Substitutions in a minibinder against a phosphoribulokinase/uridine kinase domain protein

Our target is an actinomycete protein containing a phosphoribulokinase/uridine kinase domain.

Here is its sequence: MAGRPITLLALAGGAGSGTSTIGRALAERMPGTAVVHLDDCYHTDIRLAPTVPAFDGGGRIVDASDPRSLDPARITAAIGRHAAARLIVVEGVFALALEQVRLRAGWRAYVEAPADIRLARAALRKIEAGRNARHVLRGYLERGRTAHERHVAPSRAHADIVLDGTCPVPELVERLRRLTAGRRPAGPARSAGRAGAAPSADR

And here is the 76-residue minibinder we start from: MFDFDFDDPDEFSEQLEAFLRNQLYFFLDDPKEKEQLTDRVKARLAELSAEEREARFEEIFALRQDPDFVELLERV

Co-folded model of the target and the binder:
Amino acid sequence: MAGRPITLLALAGGAGSGTSTIGRALAERMPGTAVVHLDDCYHTDIRLAPTVPAFDGGGRIVDASDPRSLDPARITAAIGRHAAARLIVVEGVFALALEQVRLRAGWRAYVEAPADIRLARAALRKIEAGRNARHVLRGYLERGRTAHERHVAPSRAHADIVLDGTCPVPELVERLRRLTAGRRPAGPARSAGRAGAAPSADR
Amino acid sequence: MFDFDFDDPDEFSEQLEAFLRNQLYFFLDDPKEKEQLTDRVKARLAELSAEEREARFEEIFALRQDPDFVELLERV
């Protein structure tokens, strides 16, 4: 499965940056585009994933903040279900951190957003989905913030384009449409509409 | 697909227990409540065929992001 020629856009960003919304909107804009949500690709047998002590002292829970908690076979299967698509958008916090996705991607995008905005968006979404607010916020404070800094933020360096996640979704979608309309090999990208600190070098 | 062994009832029971305890962590504060609910679900699925176990787990998995997960899980 590794190394099969597939036209992929890897769309990464911190939880709450907007990658799921942007990916779905891109697929609505571009016929023949499918979305793989990495949130659907975690191990279902969670004994196969890294674990951490639960905050309530009731044993161990999966470390969802560790990219090894994603199941490579589920990622392969999810991509394979869309083998006929013209473009597959693989979106999620680890889309550029996971070599399985990053090295297969023809295009690599990172959605940047301020940490406070990302936290508010992600926590609100989880709480509205019925999750315990205390566990959501403690999980962020104890592990999620550090995991972002360790795994997600550094993966920005692999991006061909960096998007400002506070911009309107249709504008971001149009930039991705233009990026993927070309028949170009993946390569280093300059940030279009830079969201944060400029790189020190102008390549 | 799921990385569960639906044909092996003992392995399935262990896989299901681990999944439910991890999932319920996000909805319930009390570890004893999580254990009791997990045990009830395991007991209900224990006598099912492999095909029925897979179908029932598919239902459970589909509910995992529903805000009423705990209530709906009791009905599976």
């Amino acid at each position: 499965m590794a190394g099969r020629p597939i036209t992929l856009l890897a769309l990464a960003g911190g939880a709450g940056s907007g990658t799921s919304t942007i990916g779905r909107a891109l697929a609505e804009r571009m016929p023949g585009t499918a979305v793989v949500h990495l949130d659907d690709c975690y191990h279902t047998d969670i004994r196969l994933a890294p674990t951490v002590p639960a905050f309530d002292g009731g044993g161990r829970i999966v470390d969802a903040s560790d990219p090894r908690s994603l199941d490579p076979a589920r990622i392969t299967a999810a991509i394979g279900r869309h083998a006929a698509a013209r473009l597959i958008v693989v979106e999620g916090v680890f889309a550029l951190a996971l070599e399985q996705v990053r090295l297969r991607a023809g295009w690599r995008a990172y959605v940047e957003a301020p940490a406070d905005i990302r936290l508010a968006r992600a926590a609100l979404r989880k709480i509205e989905a019925g999750r315990n607010a205390r566990h959501v916020l403690r999980g962020y404070l104890e592990r999620g913030r550090t995991a972002h800094e360790r795994h997600v933020a550094p993966s920005r360096a692999h991006a061909d384009i960096v998007l400002d996640g506070t911009c309107p979704v249709p504008e971001l979608v149009e930039r991705l449409r233009r990026l993927t309309a070309g028949r170009r090999p993946a390569g280093p990208a300059r940030s279009a509409g830079r969201a944060g600190a400029a790189p020190s070098a102008d390549r | 697909m799921f990385d569960f062994d639906f044909d092996d009832p003992d392995e399935f029971s262990e896989q299901l227990e681990a999944f439910l305890r991890n999932q319920l962590y996000f909805f319930l504060d009390d570890p004893k409540e999580k254990e009791q609910l997990t045990d009830r679900v395991k007991a209900r699925l224990a006598e099912l065929s492999a095909e029925e176990r897979e179908a029932r787990f598919e239902e459970i998995f589909a509910l995992r992001q529903d805000p009423d997960f705990v209530e709906l899980l009791e009905r599976v």

The site on the target takes in a stretch from Asp40 to Leu48, with Asp71 and Arg74 nearby, a loop and strand from Ala54 to Val62, and the segment from Glu128 to His135. The structures and outcomes you will meet all come from computation, and none has been checked by experiment. We compare each mutant with the working design, the best so far, and every substitution is in the binder.

We begin with Ala18Gly and Phe26Asn, for which predicted affinity is severely compromised. In the binder's first helix, Ala18 rests on target Ile46 and Phe26 on target Arg131. The mutant has no reliable pose, plausibly because both substitutions remove nonpolar surface and glycine also loosens helices.

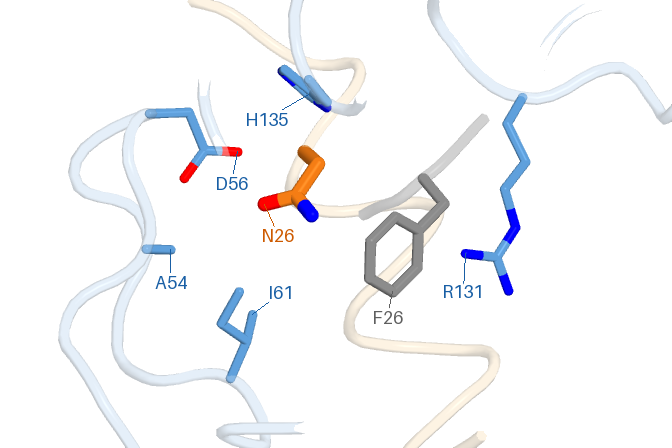
Phe26Asn, overlaid on the earlier pose near target Ile61, Arg131 and His135, with the old side chain gray, the new one orange and target residues blue. The close-ups each come from a single predicted structure, whose polar contacts are dashed; the description keeps to bonds found in a majority of the models.

Next come Tyr25Met and Pro67Ile, a pair predicted to be highly detrimental to binding. Tyr25, in the first helix, lies against target Ala54, Phe55, Asp56, Ile61 and His135, while Pro67, in a loop, meets target Ala129. No dependable complex emerges. A flexible methionine may be a poor replacement for that broad ring, though the lost proline could matter too.

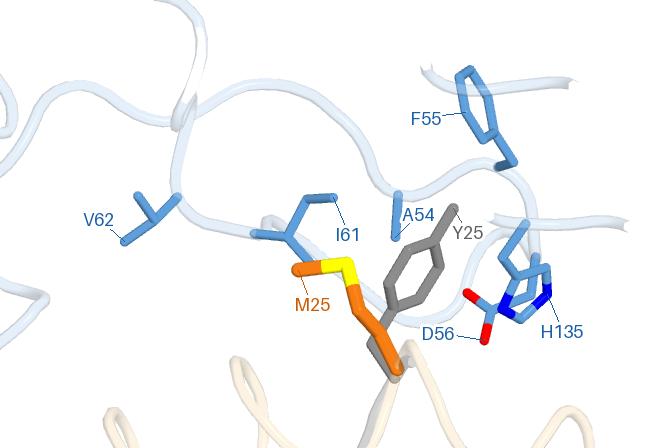
Tyr25Met, overlaid on the earlier pose among target Ala54, Phe55, Asp56, Ile61 and His135.

For Met1Phe, Glu11Tyr and Phe19Asn, the computed verdict is a badly impaired binder. Met1 reaches target Arg74 through its backbone, Glu11 forms a salt bridge with target Arg47, and Phe19 only grazes target Thr44. Tyrosine cannot supply that charge, but with the mutant's placement uncertain, we cannot single out a cause.

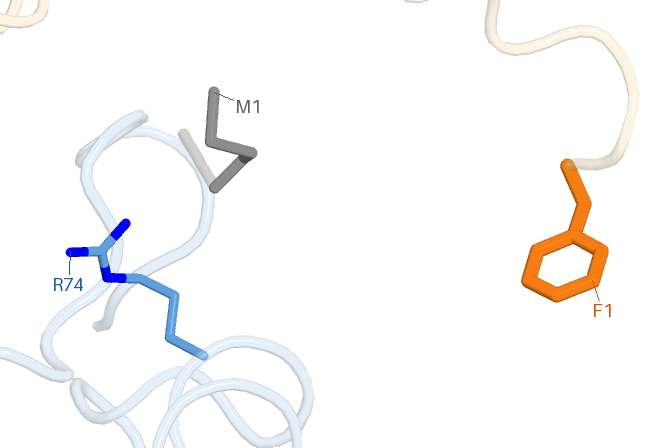
Met1Phe, overlaid on the earlier pose beside target Arg74.

With Gln15Asn and Phe26Asp, predicted affinity falls sharply. Gln15, in the first helix, hydrogen-bonds to target Asp45, and asparagine may be too short to do so. Aspartate could in principle pair with target Arg131, but it lacks the ring that lay there, and the model finds no convincing pose.

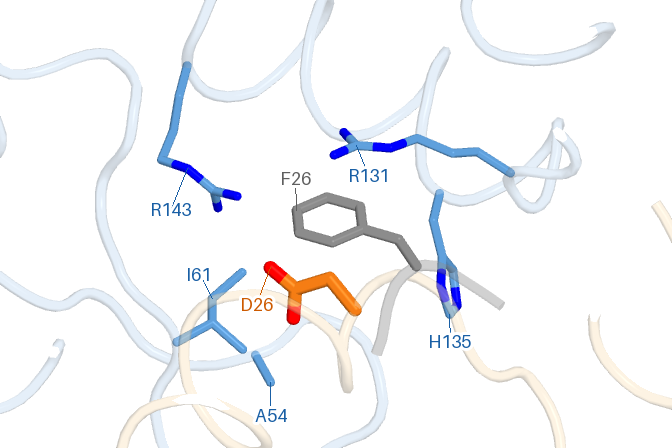
Phe26Asp, overlaid on the earlier pose near target Arg131, His135 and Arg143.

As far as binding goes, Asp3Gln, Phe19Tyr and Glu74Lys together are predicted to be beneficial. Asp3, in the binder's opening loop, sits close to the like charge of target Asp71. Glutamine turns that encounter into a hydrogen bond, while keeping bonds to target His43 and the backbone of Thr44 and Asp45. Tyr19 brushes target Thr44 and Ile46, and Lys74 makes no lasting contact. Relief of repulsion is the likeliest explanation, although three things changed at once. This becomes the working design.

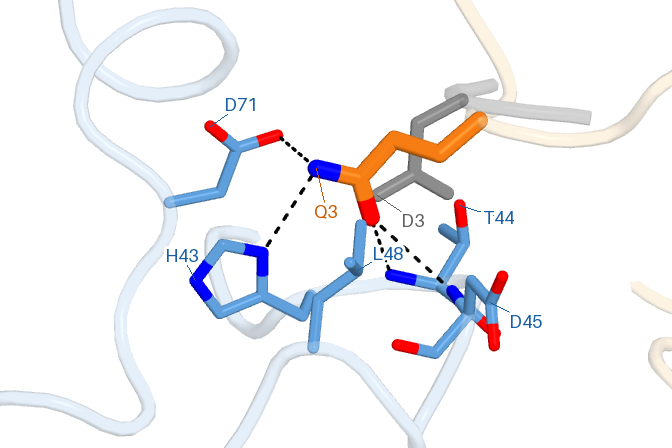
Asp3Gln with target His43, Thr44, Asp45, Leu48 and Asp71.

On this new background we revisit Ala18Gly and Phe26Asn, and the modelled verdict is an impaired binder. This time we have a pose to inspect. Gly18 gives up alanine's packing on target Ile46 and Arg47. Asn26 keeps the backbone hydrogen bond to target Asn132 but loses the contact with Arg131. Binder Phe2 and Gln3 also lose contacts, and a few gains elsewhere apparently do not compensate.

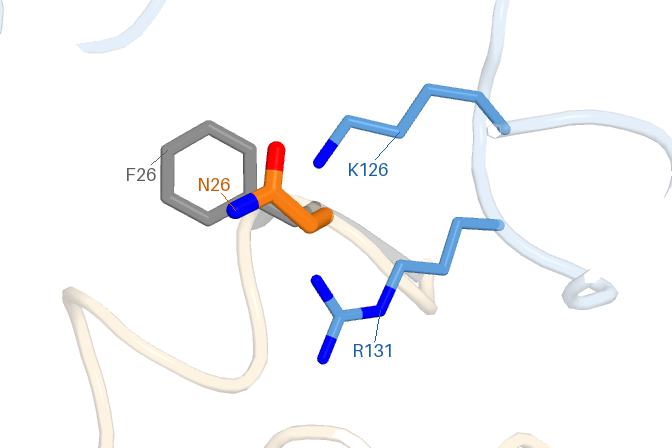
Phe26Asn with target Lys126 and Arg131.

Now take Glu14Pro, Gln15Ile and Asp29Ser, where predicted affinity is heavily compromised. In the working design, binder Glu14 pairs with target Arg47, Gln15 bonds to target Asp45, and Asp29, in a loop, engages target Asn132 and Arg134. The mutant cannot be placed with confidence. It sheds two charges and an amide, and its proline probably disturbs the first helix.

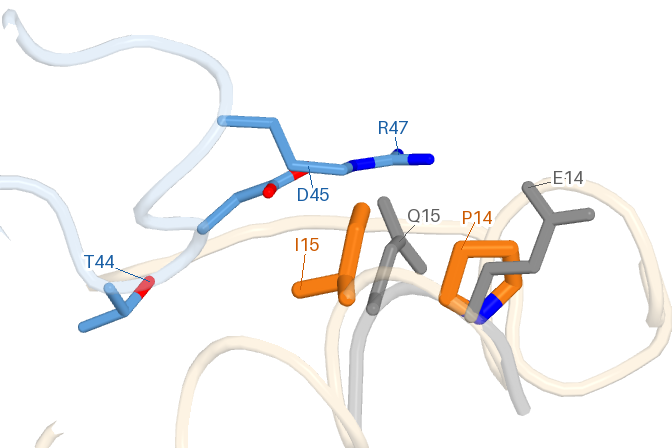
Gln15Ile and Glu14Pro, overlaid on the earlier pose by target Thr44, Asp45 and Arg47.

The combination of Tyr25Ala, Phe26Met and Lys34Pro is expected to be very harmful to binding. It removes the neighboring rings that lie on target Ile61, His135 and Arg131, along with the salt bridge from Lys34 to target Asp56. It also puts proline in the second helix. Any of these might explain the absence of a credible pose.

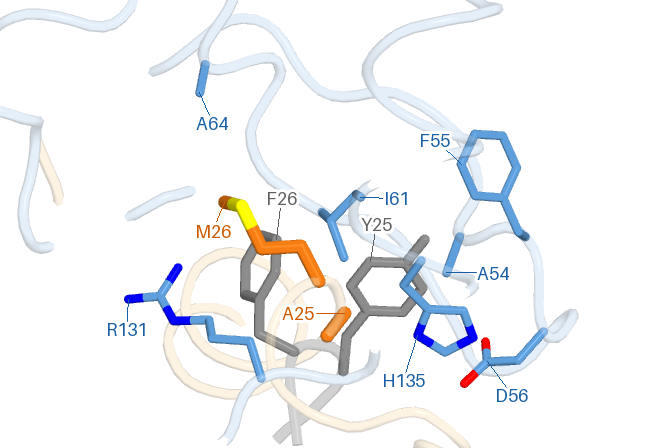
Tyr25Ala and Phe26Met, overlaid on the earlier pose near target Phe55, Asp56, Ile61, Arg131 and His135.

For Phe2Tyr, Phe26Tyr and Phe61Met, the prediction is a much weaker binder. Both tyrosines keep the contacts of the phenylalanines they replace, with target Thr44 at position 2 and with Arg131 and Asn132 at position 26. Met61, in the third helix, largely loses phenylalanine's hold on target Thr44. That modest change does not readily explain so large a drop.

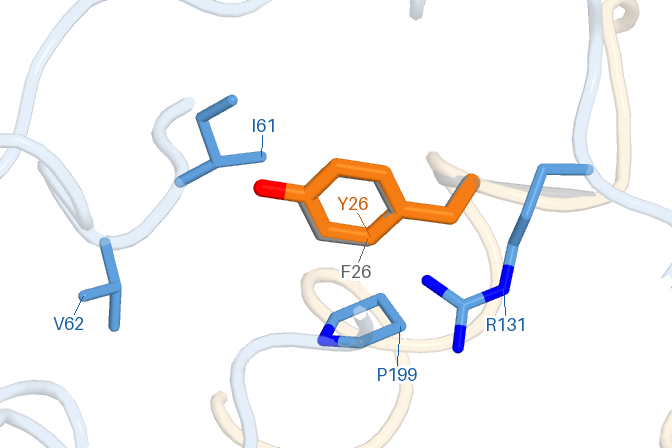
Phe26Tyr with target Ile61, Val62 and Arg131.

With Gln3Asp and Lys34Arg, computed affinity declines. Arg34 preserves the salt bridge to target Asp56. Asp3, however, again faces the negative charge of target Asp71, and here it loses the hydrogen bonds with the backbone of Thr44 and Asp45. Binder Tyr25 also slips off target Asp56. This reversal supports a preference for glutamine at position 3, without isolating it.

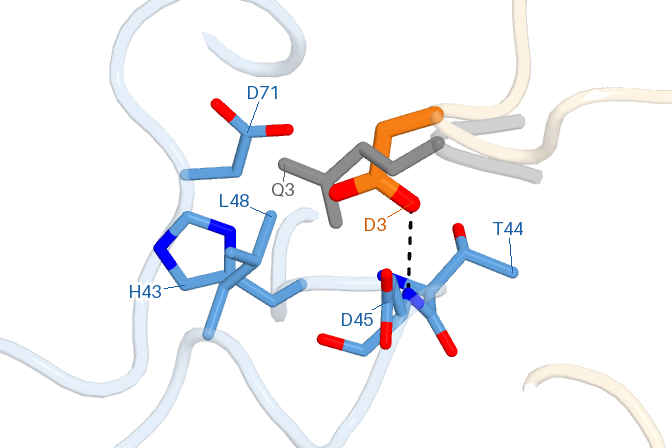
Gln3Asp with target His43, Thr44, Asp45, Leu48 and Asp71.

Turning to Gln15Asn, Phe26Ile and Asp29Ser, we find the set strongly detrimental to modelled binding. There is no trustworthy pose, so we reason from the old contacts. Shorter side chains may fall short of target Asp45 and Asn132, and branched isoleucine offers target Arg131 no flat face.

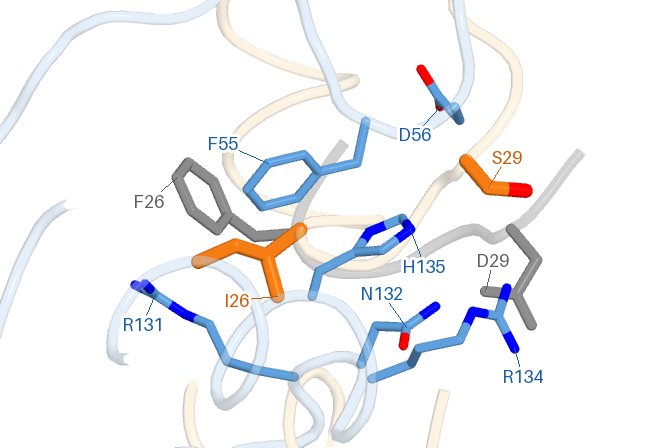
Phe26Ile and Asp29Ser, overlaid on the earlier pose near target Arg131, Asn132, Arg134 and His135.

For Phe4Ile and Glu17Ala, the computed verdict is an improved binder. Phe4, in the opening loop, packs against target Thr44 and Asp45, whereas isoleucine only skims them. Position 17 has no steady target contact either way, and binder Ala18 loses touch with target Arg47. So the contacts do not explain the gain, though alanine may steady the first helix. We carry both substitutions into the working design.

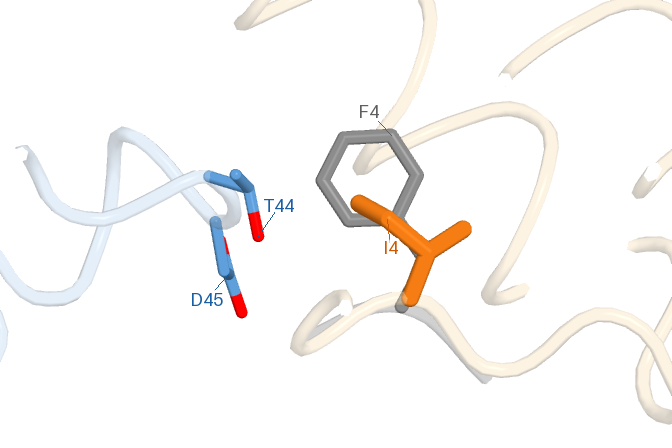
Phe4Ile with target Thr44 and Asp45.

With Gln3Leu, Phe27Tyr and Pro67Asp, predicted affinity drops steeply. Leucine still touches target Leu48, but all the hydrogen bonds at position 3 vanish, as does the one from binder Met1 to target Arg74. Asp67 scarcely reaches target Ala129. Tyr27 adds target Arg131 to its contact with Gly130, but the opening loop's lost bonds probably count for more.

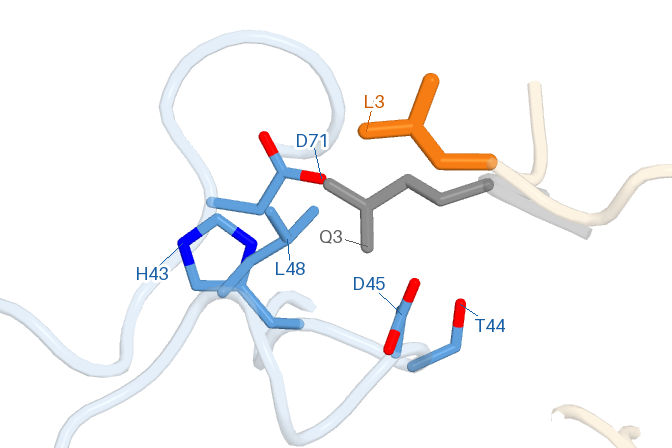
Gln3Leu with target His43, Thr44, Asp45, Leu48 and Asp71.

Where binding is concerned, Gln3Asn with Asp29Leu is predicted to be very damaging. Asparagine keeps the amide but may be too short to span target His43 and Asp71, and leucine's side chain cannot hydrogen-bond to target Asn132. The model settles on no reliable arrangement, so either could be responsible.

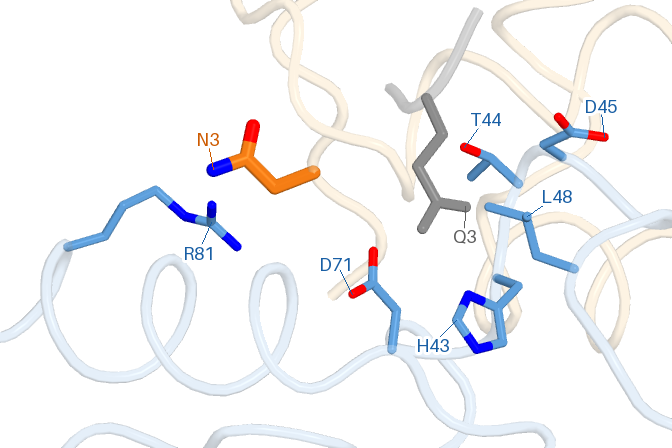
Gln3Asn, overlaid on the earlier pose near target His43, Thr44, Asp45 and Asp71.

For Ile4Phe and Phe26Gln, the modelled verdict is a severely impaired binder, again without a dependable pose. Earlier working designs accommodated Phe4 against target Thr44 and Asp45, so suspicion falls mainly on losing the ring beside target Arg131.

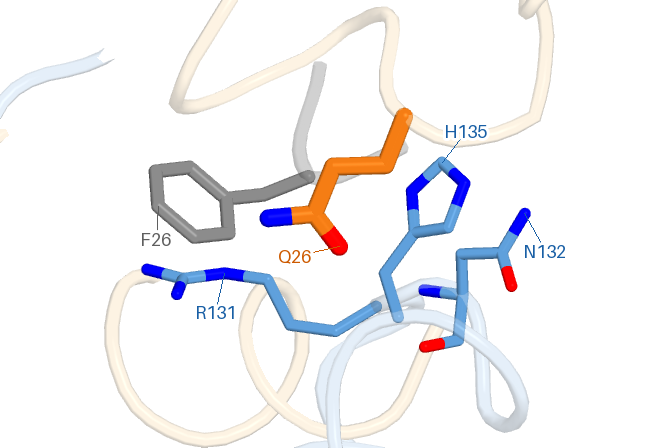
Phe26Gln, overlaid on the earlier pose by target Arg131, Asn132 and His135.

With Met1Phe, Glu11Leu and Phe61Leu, predicted affinity is greatly reduced. Phe1 lacks the backbone bond to target Arg74 and only grazes target Leu48. Leu11 forfeits the salt bridge to target Arg47, while Leu61 still rests on target Thr44. Binder Phe2 and Gln3 lose contacts too, suggesting that the opening loop has shifted.

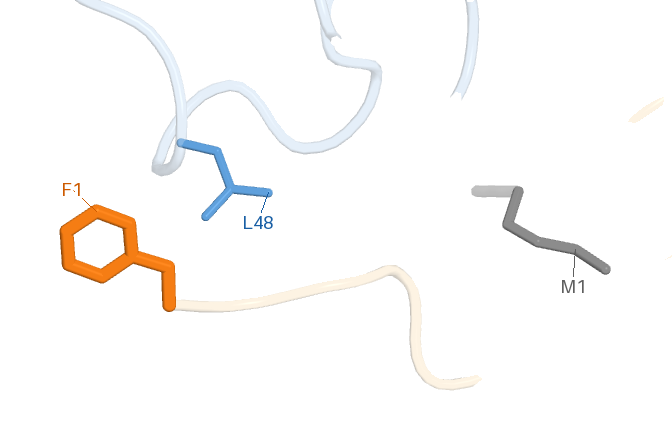
Met1Phe beside target Leu48, with the old binder overlaid on the new pose.

Then we have Ile4Met, Phe26Gln and Asp29Gln, expected to be deeply detrimental to binding. Ile4 has little contact to lose, whereas Phe26 and Asp29 both hold the target loop bearing Arg131 and Asn132. Changing them together may release that loop, but the pose is too uncertain to tell.

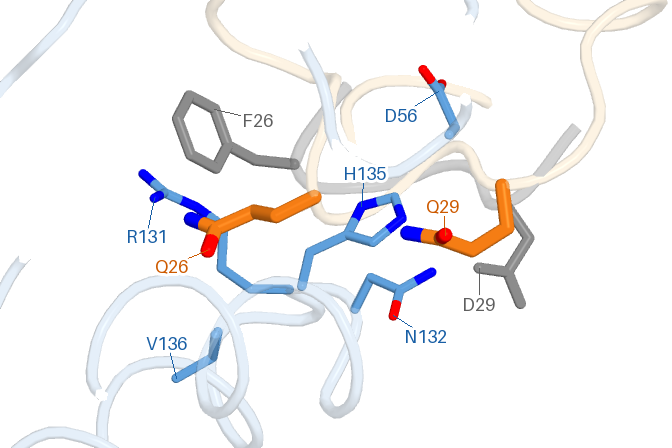
Phe26Gln and Asp29Gln, overlaid on the earlier pose near target Arg131, Asn132 and His135.

The best design overall therefore carries Asp3Gln, Phe4Ile, Glu17Ala, Phe19Tyr and Glu74Lys. It is predicted to bind far better than the starting design, and the model is confident of its interface.

Its sequence is: MFQIDFDDPDEFSEQLAAYLRNQLYFFLDDPKEKEQLTDRVKARLAELSAEEREARFEEIFALRQDPDFVELLKRV

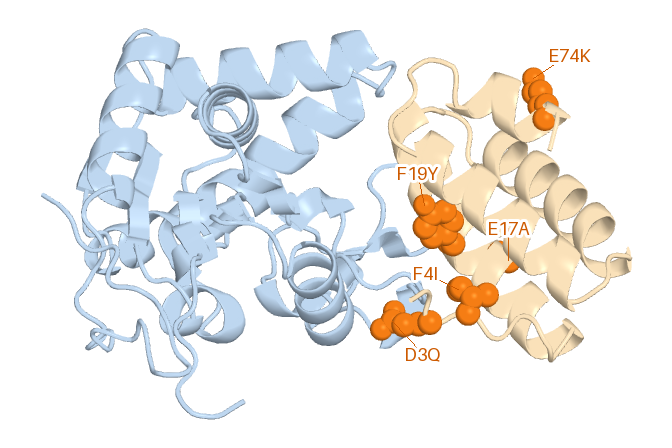
The whole final complex, with the target pale blue, the binder pale orange and the side chains that differ from the start as orange spheres.

So what does this target want? Substitutions always came in groups, so each preference is an inference. The predictions favor glutamine at binder position 3, neutral and long enough to bond with target His43 and Asp71. They favor the rings of Tyr25 against target Ile61 and His135, Phe26 against Arg131, and Phe61 against Thr44, with Ala18 or Tyr19 covering Ile46. Around these, they favor keeping Met1 and the polar partners: Glu11 and Glu14 for target Arg47, Gln15 for Asp45, Asp29 for Asn132, and a positive charge at 34 for Asp56. Binder Asn22 on target Ile46 and Val62, and Arg64 on target Asp40, also contribute contacts but were never varied.

The predictions argue against an acid facing target Asp71, proline or glycine in the contacting helices, and shortened or greasy replacements for hydrogen-bonding side chains. Above all, they favor leaving Phe26 in place, since every mutant that changes it fares worse, even the one with tyrosine.